Client: A phenylalanine stands out on one helix of this target, with several binder side chains gathered around it. The target is DNA-directed RNA polymerase subunit alpha from Bacteroidota, possibly just one domain, and its sequence is MEDLDLSVRAFNCLKAAKINSLSELVQYEQEDLMKFRNFGQKSLAEIEQVLTERGLHFGMDLQKLGIDPSEF

The starting design, a 77-residue minibinder, is SPEREEALFILADLYFDILNAAVSGGEPLADIRQTHRNYMRMSRRAFRRGRISDAVWRFVRRRSRRLRRRIRRRANQ

A model of the two together, with the target as the first chain:
Amino acid sequence: MEDLDLSVRAFNCLKAAKINSLSELVQYEQEDLMKFRNFGQKSLAEIEQVLTERGLHFGMDLQKLGIDPSEF
Amino acid sequence: SPEREEALFILADLYFDILNAAVSGGEPLADIRQTHRNYMRMSRRAFRRGRISDAVWRFVRRRSRRLRRRIRRRANQ
């Protein structure tokens, strides 16, 4: 039940910010998202929990891996 | 690189887990369909441009087929 709730909240945050992929989302620092996406601190902490379970985090430098967030 | 390939799989896998949760959680199907369609358009373009491997693209298509079946099942309730 908790995992479902957190994942639904992650979906709603992606939808509200018009972010279509996690690669786009994780490139942002949490601080930057708070400035530009109408994200609240609680919502971002919940999304970070979902990310952390898979070894992801805000502020990832995906371009060092050759991943362009605009393309995937 | 193996690190890049693993990252692409993790990102795609979690993305589809989130969409599946939205289906189970009763989120509007129109919103789920729109999000899914945009992701598939982006991913197909990345594949055609050589930005993601055959294996990643096959994985994405497989997850997409499963998600569509779940959406259809809920739509028919």

Consultant: That is the target's Phe11. All the structures and binding effects we discuss are computed predictions, not measurements. Each mutant is compared with the incumbent, the best design so far.

Client: The binder's Gly25, in helix 1, grazes the target's Leu4 and Val8. Is the interaction likely to be reinforced by tryptophan in its place?

Consultant: No, likely undermined, and severely. The mutant has no reliable modelled pose. Perhaps the end of this helix has no room for a large ring, or needs glycine's flexibility to turn.

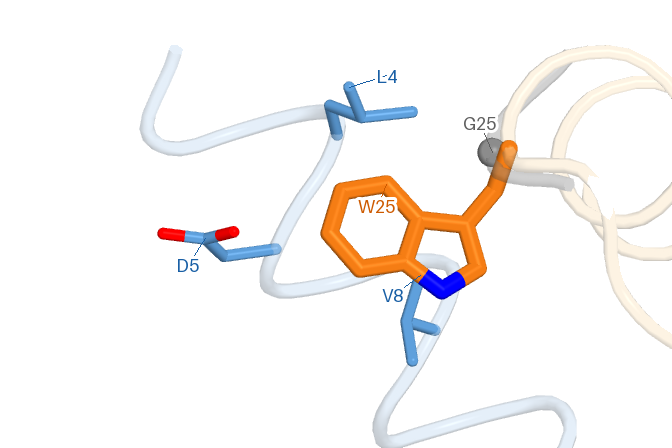
Tryptophan in place of Gly25 near the target's Leu4, Asp5 and Val8, with the old side chain gray, the new one orange and target residues blue. Only one of the repeated predictions is pictured each time, with dashes for its possible hydrogen bonds; the description keeps to bonds found in a majority of the models.

Client: The binder's Asp31, in helix 2, forms a salt bridge with the target's Lys15. Predict the consequence of glycine there for target engagement.

Consultant: Probably weaker engagement. Glycine only skims the target's Phe11, and the bridge is gone. Polar contacts gained elsewhere apparently don't compensate, and glycine may also loosen the helix.

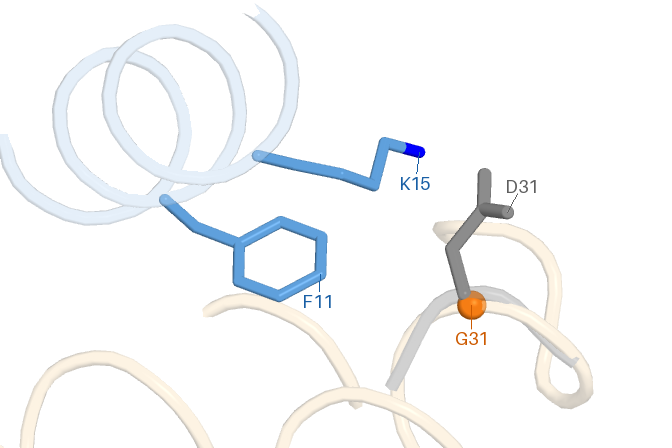
Glycine in place of Asp31, beside the target's Phe11 and Lys15.

Client: Is predicted binding gained or reduced with tryptophan in place of that same bridging Asp31?

Consultant: Reduced, sharply, in the prediction, and no dependable pose emerges. Both replacements remove the negative charge facing the target's Lys15, and tryptophan may add crowding.

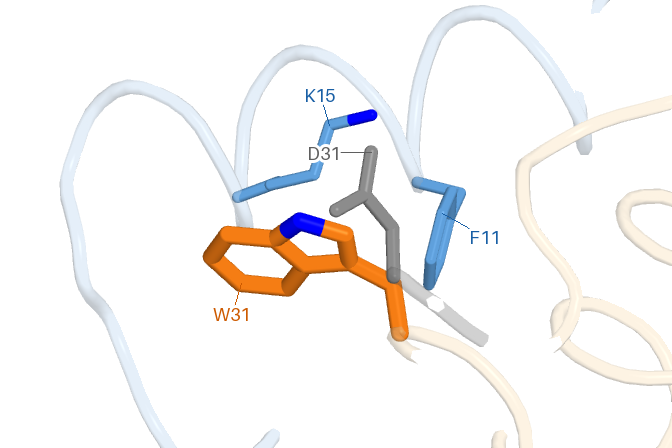
Tryptophan in place of Asp31, with the target's Phe11 and Lys15.

Client: The binder's Tyr15, in helix 1, lies against the target's Asn20, Ser21 and Leu22 and hydrogen-bonds to the backbone of Asn20. Does phenylalanine in its place weaken binding?

Consultant: No, it is predicted to strengthen it, and this mutant becomes the incumbent. The ring keeps those neighbours and adds the target's Leu14. Burying a hydroxyl means stripping away its water, and the hydrogen bond may not have repaid that cost.

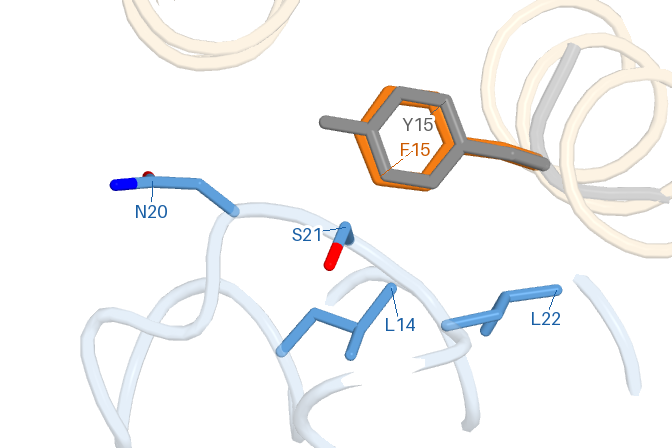
Phenylalanine in place of Tyr15, among the target's Leu14, Asn20, Ser21 and Leu22.

Client: The binder's Leu8, in helix 1, rests on the target's Ile67 and Phe72. True or false: with glutamate there, it binds less tightly than the incumbent does.

Consultant: True, it is expected to bind less tightly. Glutamate still meets Ile67 but loses Phe72. A carboxylate is presumably a poor partner for these hydrophobic side chains.

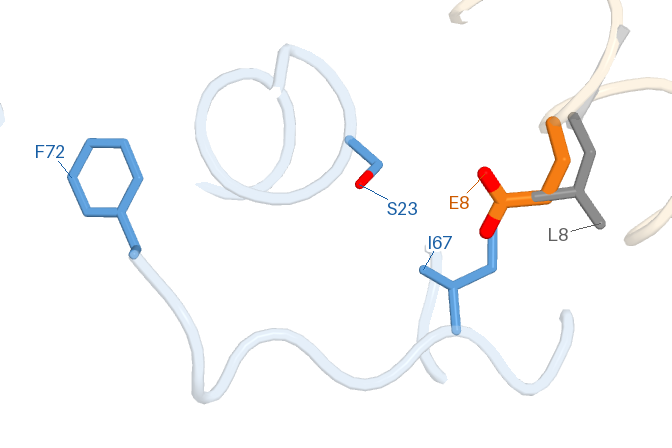
Glutamate in place of Leu8, near the target's Ser23, Ile67 and Phe72.

Client: The binder's Ala22, in helix 1, sits against the target's Phe11. Statement: isoleucine in its place would impair recognition. True?

Consultant: True, predicted recognition is badly impaired. Isoleucine touches the target's Ser7 and Val8 as well, but the binder's Ala21 loses Ser7, and its Phe15 loses Asn20 and Ser21. The extra bulk may wedge the helix away.

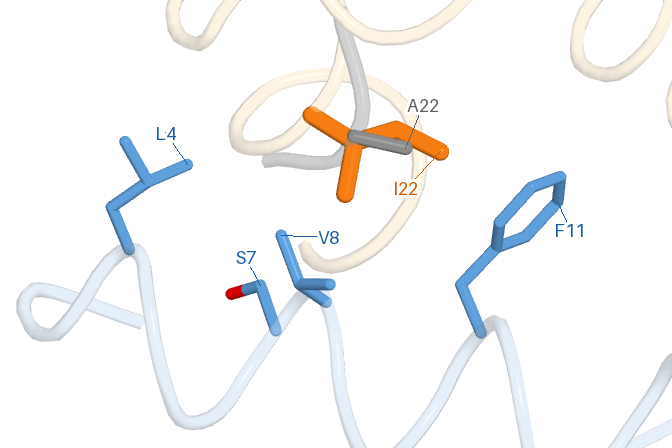
Isoleucine in place of Ala22, facing the target's Ser7, Val8 and Phe11.

Client: Consider tyrosine in place of the binder's Arg4, alanine in place of Leu11, proline in place of Ala12 and leucine in place of Ala22, all in helix 1. Arg4 lies along the target's Leu65, Gly66 and Ile67, and Leu11 meets its Leu22, Ser23 and Leu56. Ala12 brushes the target's Phe72, and Ala22 touches its Phe11. Is the interaction likely to be reinforced?

Consultant: No, likely undermined by a wide margin, with no trustworthy pose. Proline can break a helix, alanine removes hydrophobic packing and leucine may crowd, but the blame can't be assigned to any one mutation.

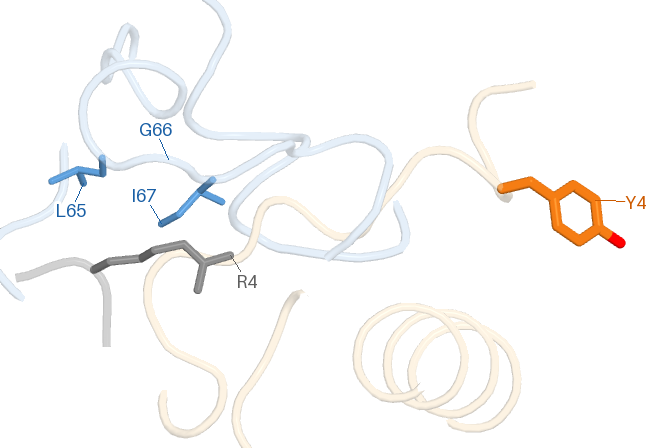
Tyrosine in place of Arg4, with the mutant laid onto the earlier design's pose near the target's Leu65, Gly66 and Ile67.

Client: The binder's Ile10, in helix 1, contacts the target's Leu56. Predict the consequence of aspartate there.

Consultant: Probably no change in engagement, so isoleucine stays. Aspartate makes only glancing contact with the target's Arg54 and Leu56. The position may be peripheral enough to accept a charge.

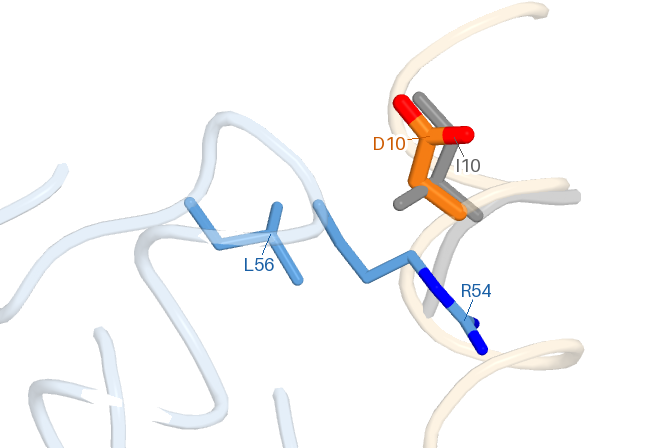
Aspartate in place of Ile10, near the target's Arg54 and Leu56.

Client: The binder's Ala30, in helix 2, has no lasting target contact. Is binding gained or reduced with arginine in its place?

Consultant: Neither; computed binding is essentially unchanged, and alanine stays. Arginine finds no steady partner either, probably because it faces solvent.

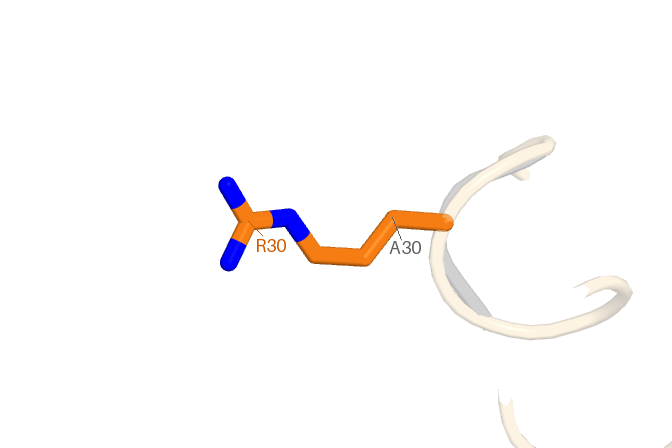
Arginine in place of Ala30, with no target residue close enough to be drawn.

Client: The binder's Ala7, in helix 1, only just reaches the target's Leu65 and Ile67. Does leucine in its place weaken binding?

Consultant: No, it strengthens predicted binding, giving a new incumbent. Leucine settles against the target's Met60 and Ile67, and the binder's Arg4 gains a hydrogen bond to the backbone of the target's Leu65. The longer side chain seems to fill a hydrophobic gap.

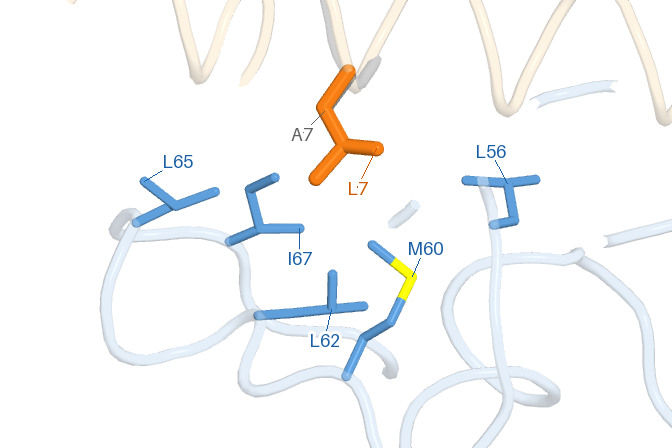
Leucine in place of Ala7, among the target's Met60, Leu65 and Ile67.

Client: True or false: with methionine in place of the binder's Ala22, against the target's Phe11, the mutant binds less tightly than the incumbent.

Consultant: True, far less tightly by prediction. Methionine adds the target's Val8, but the binder's Glu27 loses that residue and its Ala21 again loses the target's Ser7. Even a flexible side chain appears too large here.

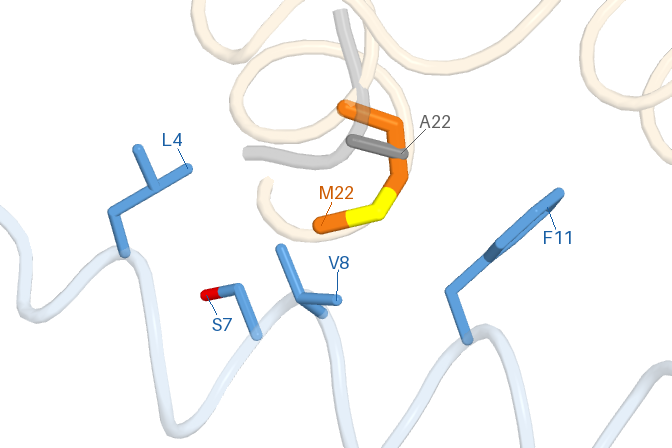
Methionine in place of Ala22, facing the target's Ser7, Val8 and Phe11.

Client: The binder's Asn38, in helix 2, lightly touches the target's Asn20. Statement: lysine in its place would impair recognition. True?

Consultant: Not true; modelled recognition stays steady, and the mutation isn't kept. Lysine makes fuller contact with Asn20, but that evidently adds little without a complementary charge.

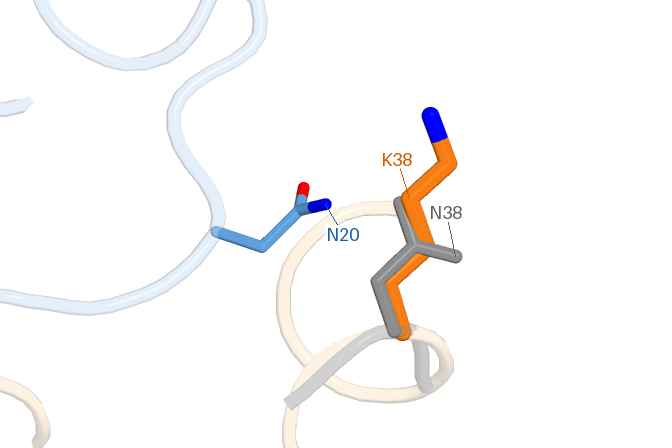
Lysine in place of Asn38, beside the target's Asn20.

Client: The binder's Arg51, in a loop, forms a salt bridge with the target's Glu71. Is the interaction likely to be reinforced by lysine there?

Consultant: No, likely left as is, and the incumbent stands. Lysine keeps both the packing and the bridge, so either positive side chain seems to serve.

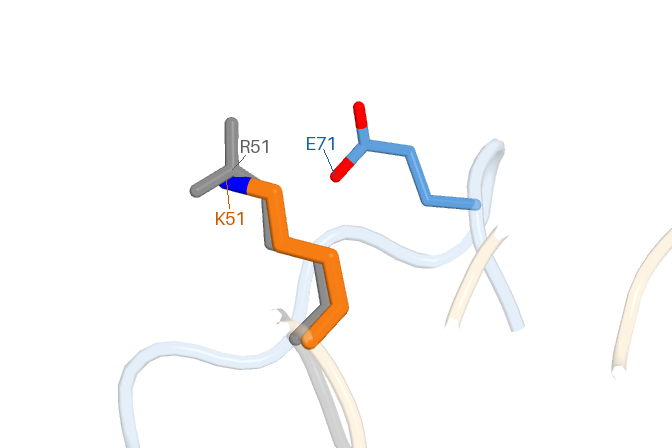
Lysine in place of Arg51, beside the target's Glu71.

Client: Take valine in place of the binder's Ser24, phenylalanine in place of Thr35, lysine in place of Arg51 and leucine in place of Val56. Ser24, in helix 1, grazes the target's Leu4, and Thr35, in helix 2, touches its Phe11. Arg51 pairs with the target's Glu71, and Val56, in helix 3, meets its Phe72. Predict the consequence.

Consultant: Probably stronger engagement, and all four mutations enter the incumbent. Valine packs against the target's Leu4, while phenylalanine spans its Phe11, Leu14 and Lys15. Lysine and leucine keep their predecessors' partners. Lysine alone made no predicted difference, so added hydrophobic packing is a plausible cause, though no single mutation can be credited.

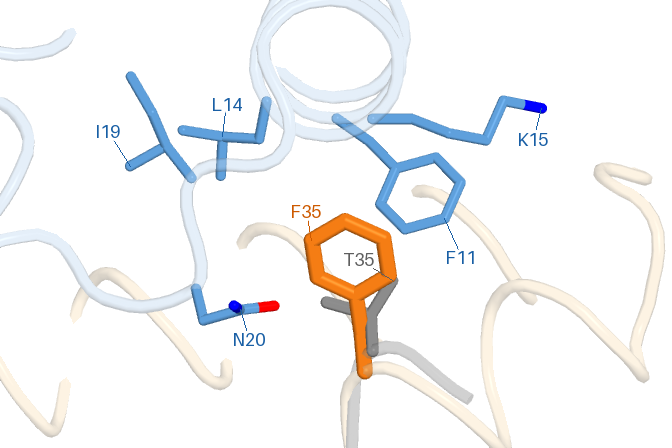
Phenylalanine in place of Thr35, near the target's Phe11, Leu14 and Lys15.

Client: The binder's Phe15 now rests on the target's Ser21 and Leu22. Is binding gained or reduced with arginine in its place?

Consultant: Reduced, according to the prediction. Arginine keeps Leu22 and restores the hydrogen bond to the backbone of the target's Asn20, but loses Ser21. Both tyrosine and arginine make that bond and trail phenylalanine, suggesting that a nonpolar ring matters more here.

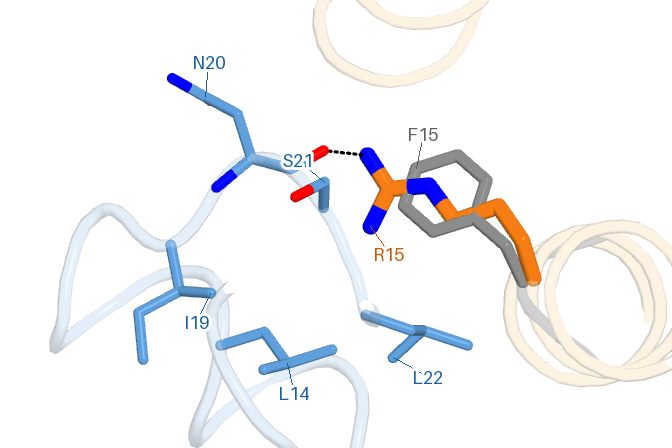
Arginine in place of Phe15, near the target's Asn20, Ser21 and Leu22.

Client: Consider tyrosine in place of the binder's Glu3, glycine in place of Arg4 and lysine in place of Asp17, in helix 1, plus leucine in place of Val60, in helix 3. Glu3 skims the target's Leu65, while Arg4 lies on its Leu65 and Ile67 and hydrogen-bonds to its Gly66 backbone. Asp17 bridges to the target's Arg54, and Val60 brushes its Phe72. Does this set weaken binding?

Consultant: Yes, the predicted loss is large. Leucine packs against Phe72, but tyrosine finds no steady partner, glycine gives up the hydrogen bond and most of the packing, and lysine puts a positive charge beside Arg54. Lost anchoring and repulsion could both contribute; their effects can't be separated.

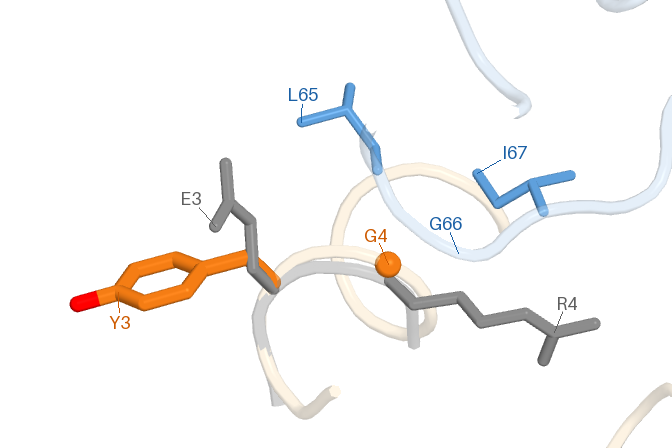
Glycine in place of Arg4 and tyrosine in place of Glu3, near the target's Leu65, Gly66 and Ile67.

Client: True or false: with tryptophan in place of the binder's Leu8, which touches the target's Ile67 and Phe72, the mutant binds less tightly than the incumbent.

Consultant: True, it is modelled as binding much less tightly. Tryptophan keeps both partners, but the binder's Leu56 loses Phe72 and its Lys51 loses the bridge to the target's Glu71. The ring may displace the target's tail. Taken with glutamate, this suggests that size and hydrophobicity both matter.

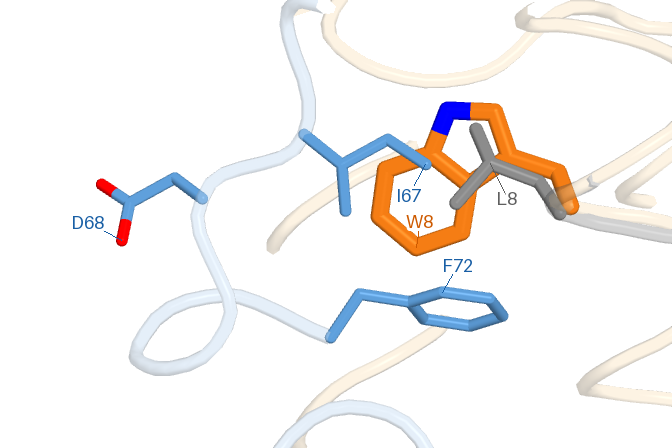
Tryptophan in place of Leu8, near the target's Ile67, Asp68 and Phe72.

Client: Statement: glutamate in place of the binder's Ala22, next to the target's Phe11, would impair recognition. True?

Consultant: True, recognition is expected to suffer greatly. Glutamate touches the target's Val8 and Phe11 and hydrogen-bonds to the Val8 backbone, yet the binder's Ala21, Val24 and Glu27 all lose contacts. Crowding again seems likely, perhaps compounded by burying a charge.

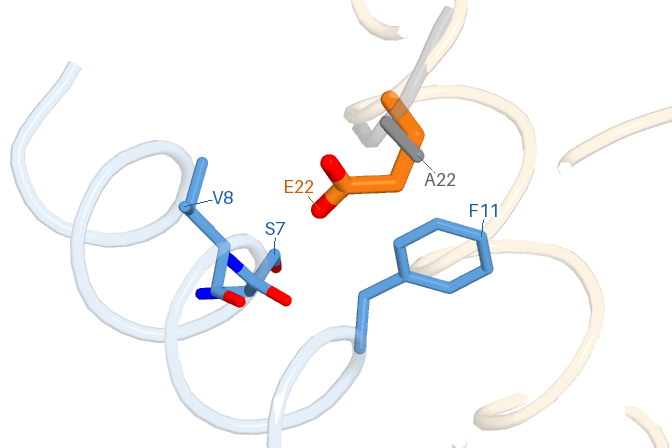
Glutamate in place of Ala22, facing the target's Ser7, Val8 and Phe11.

Client: Is the interaction likely to be reinforced by valine in place of that same Ala22?

Consultant: No, likely undermined, though less drastically. Valine meets the target's Ser7, Val8 and Phe11, while the binder's Ala21 and Val24 lose their partners and its Glu27 loses a hydrogen bond to the target's Asn12. Even modest extra bulk seems to disturb the fit.

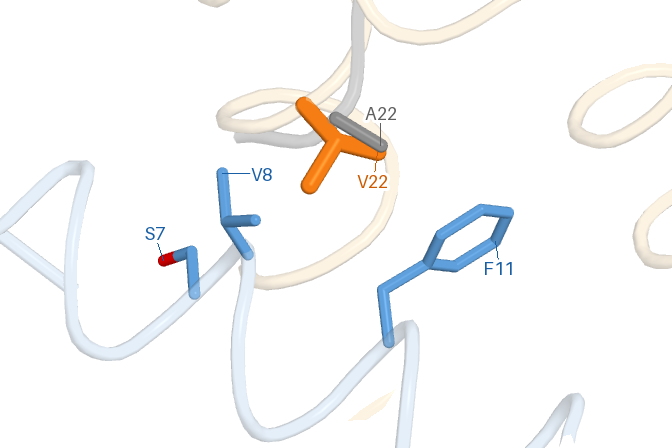
Valine in place of Ala22, facing the target's Ser7, Val8 and Phe11.

Client: Which design comes out best overall?

Consultant: The one carrying Leu7, Phe15, Val24, Phe35, Lys51 and Leu56. It is predicted to bind far better than the start, with a confidently modelled interface. Its sequence is SPEREELLFILADLFFDILNAAVVGGEPLADIRQFHRNYMRMSRRAFRRGKISDALWRFVRRRSRRLRRRIRRRANQ

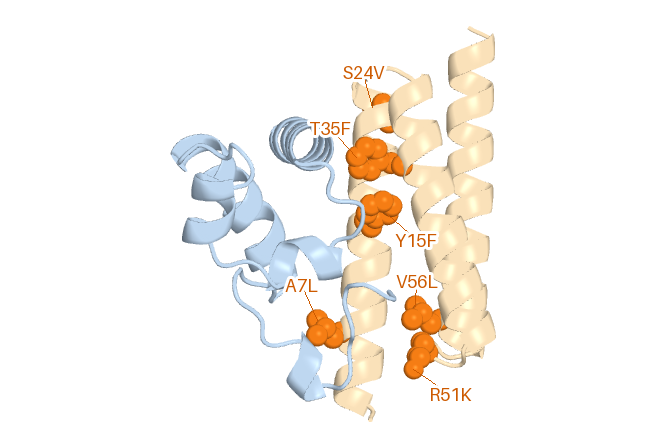
The whole final complex, with the target pale blue, the binder pale orange and the side chains that differ from the start as orange spheres.

Client: So what does this target want from a binder?

Consultant: The predictions favor close hydrophobic packing. The target's Phe11 is surrounded by the binder's Ile18, Leu19, Ala22, Ile32 and Phe35. Its Leu22 is covered by the binder's Leu11, Leu14 and Phe15, where a plain aromatic ring does best. Its Met60, Ile67 and Phe72 suit leucines at binder positions 7 and 8, with Tyr39, Met42, Ile52 and Leu56 also enclosing Phe72.

Around these patches, the favored design pairs charges: the binder's Asp31 with the target's Lys15, Asp17 with the target's Arg54, and lysine or arginine at 51 with the target's Glu71. The binder's Arg4 holds the backbone of the target's Gly66, though neither it nor Asp17 is changed in isolation.

Binder positions 10, 30 and 38 tolerate the substitutions tried. The predictions argue against anything larger than alanine at 22, tryptophan at 8, 25 or 31, glutamate at 8, arginine at 15 and removing the acid at 31. An added contact seems to help only when the neighbouring side chains can keep their fit.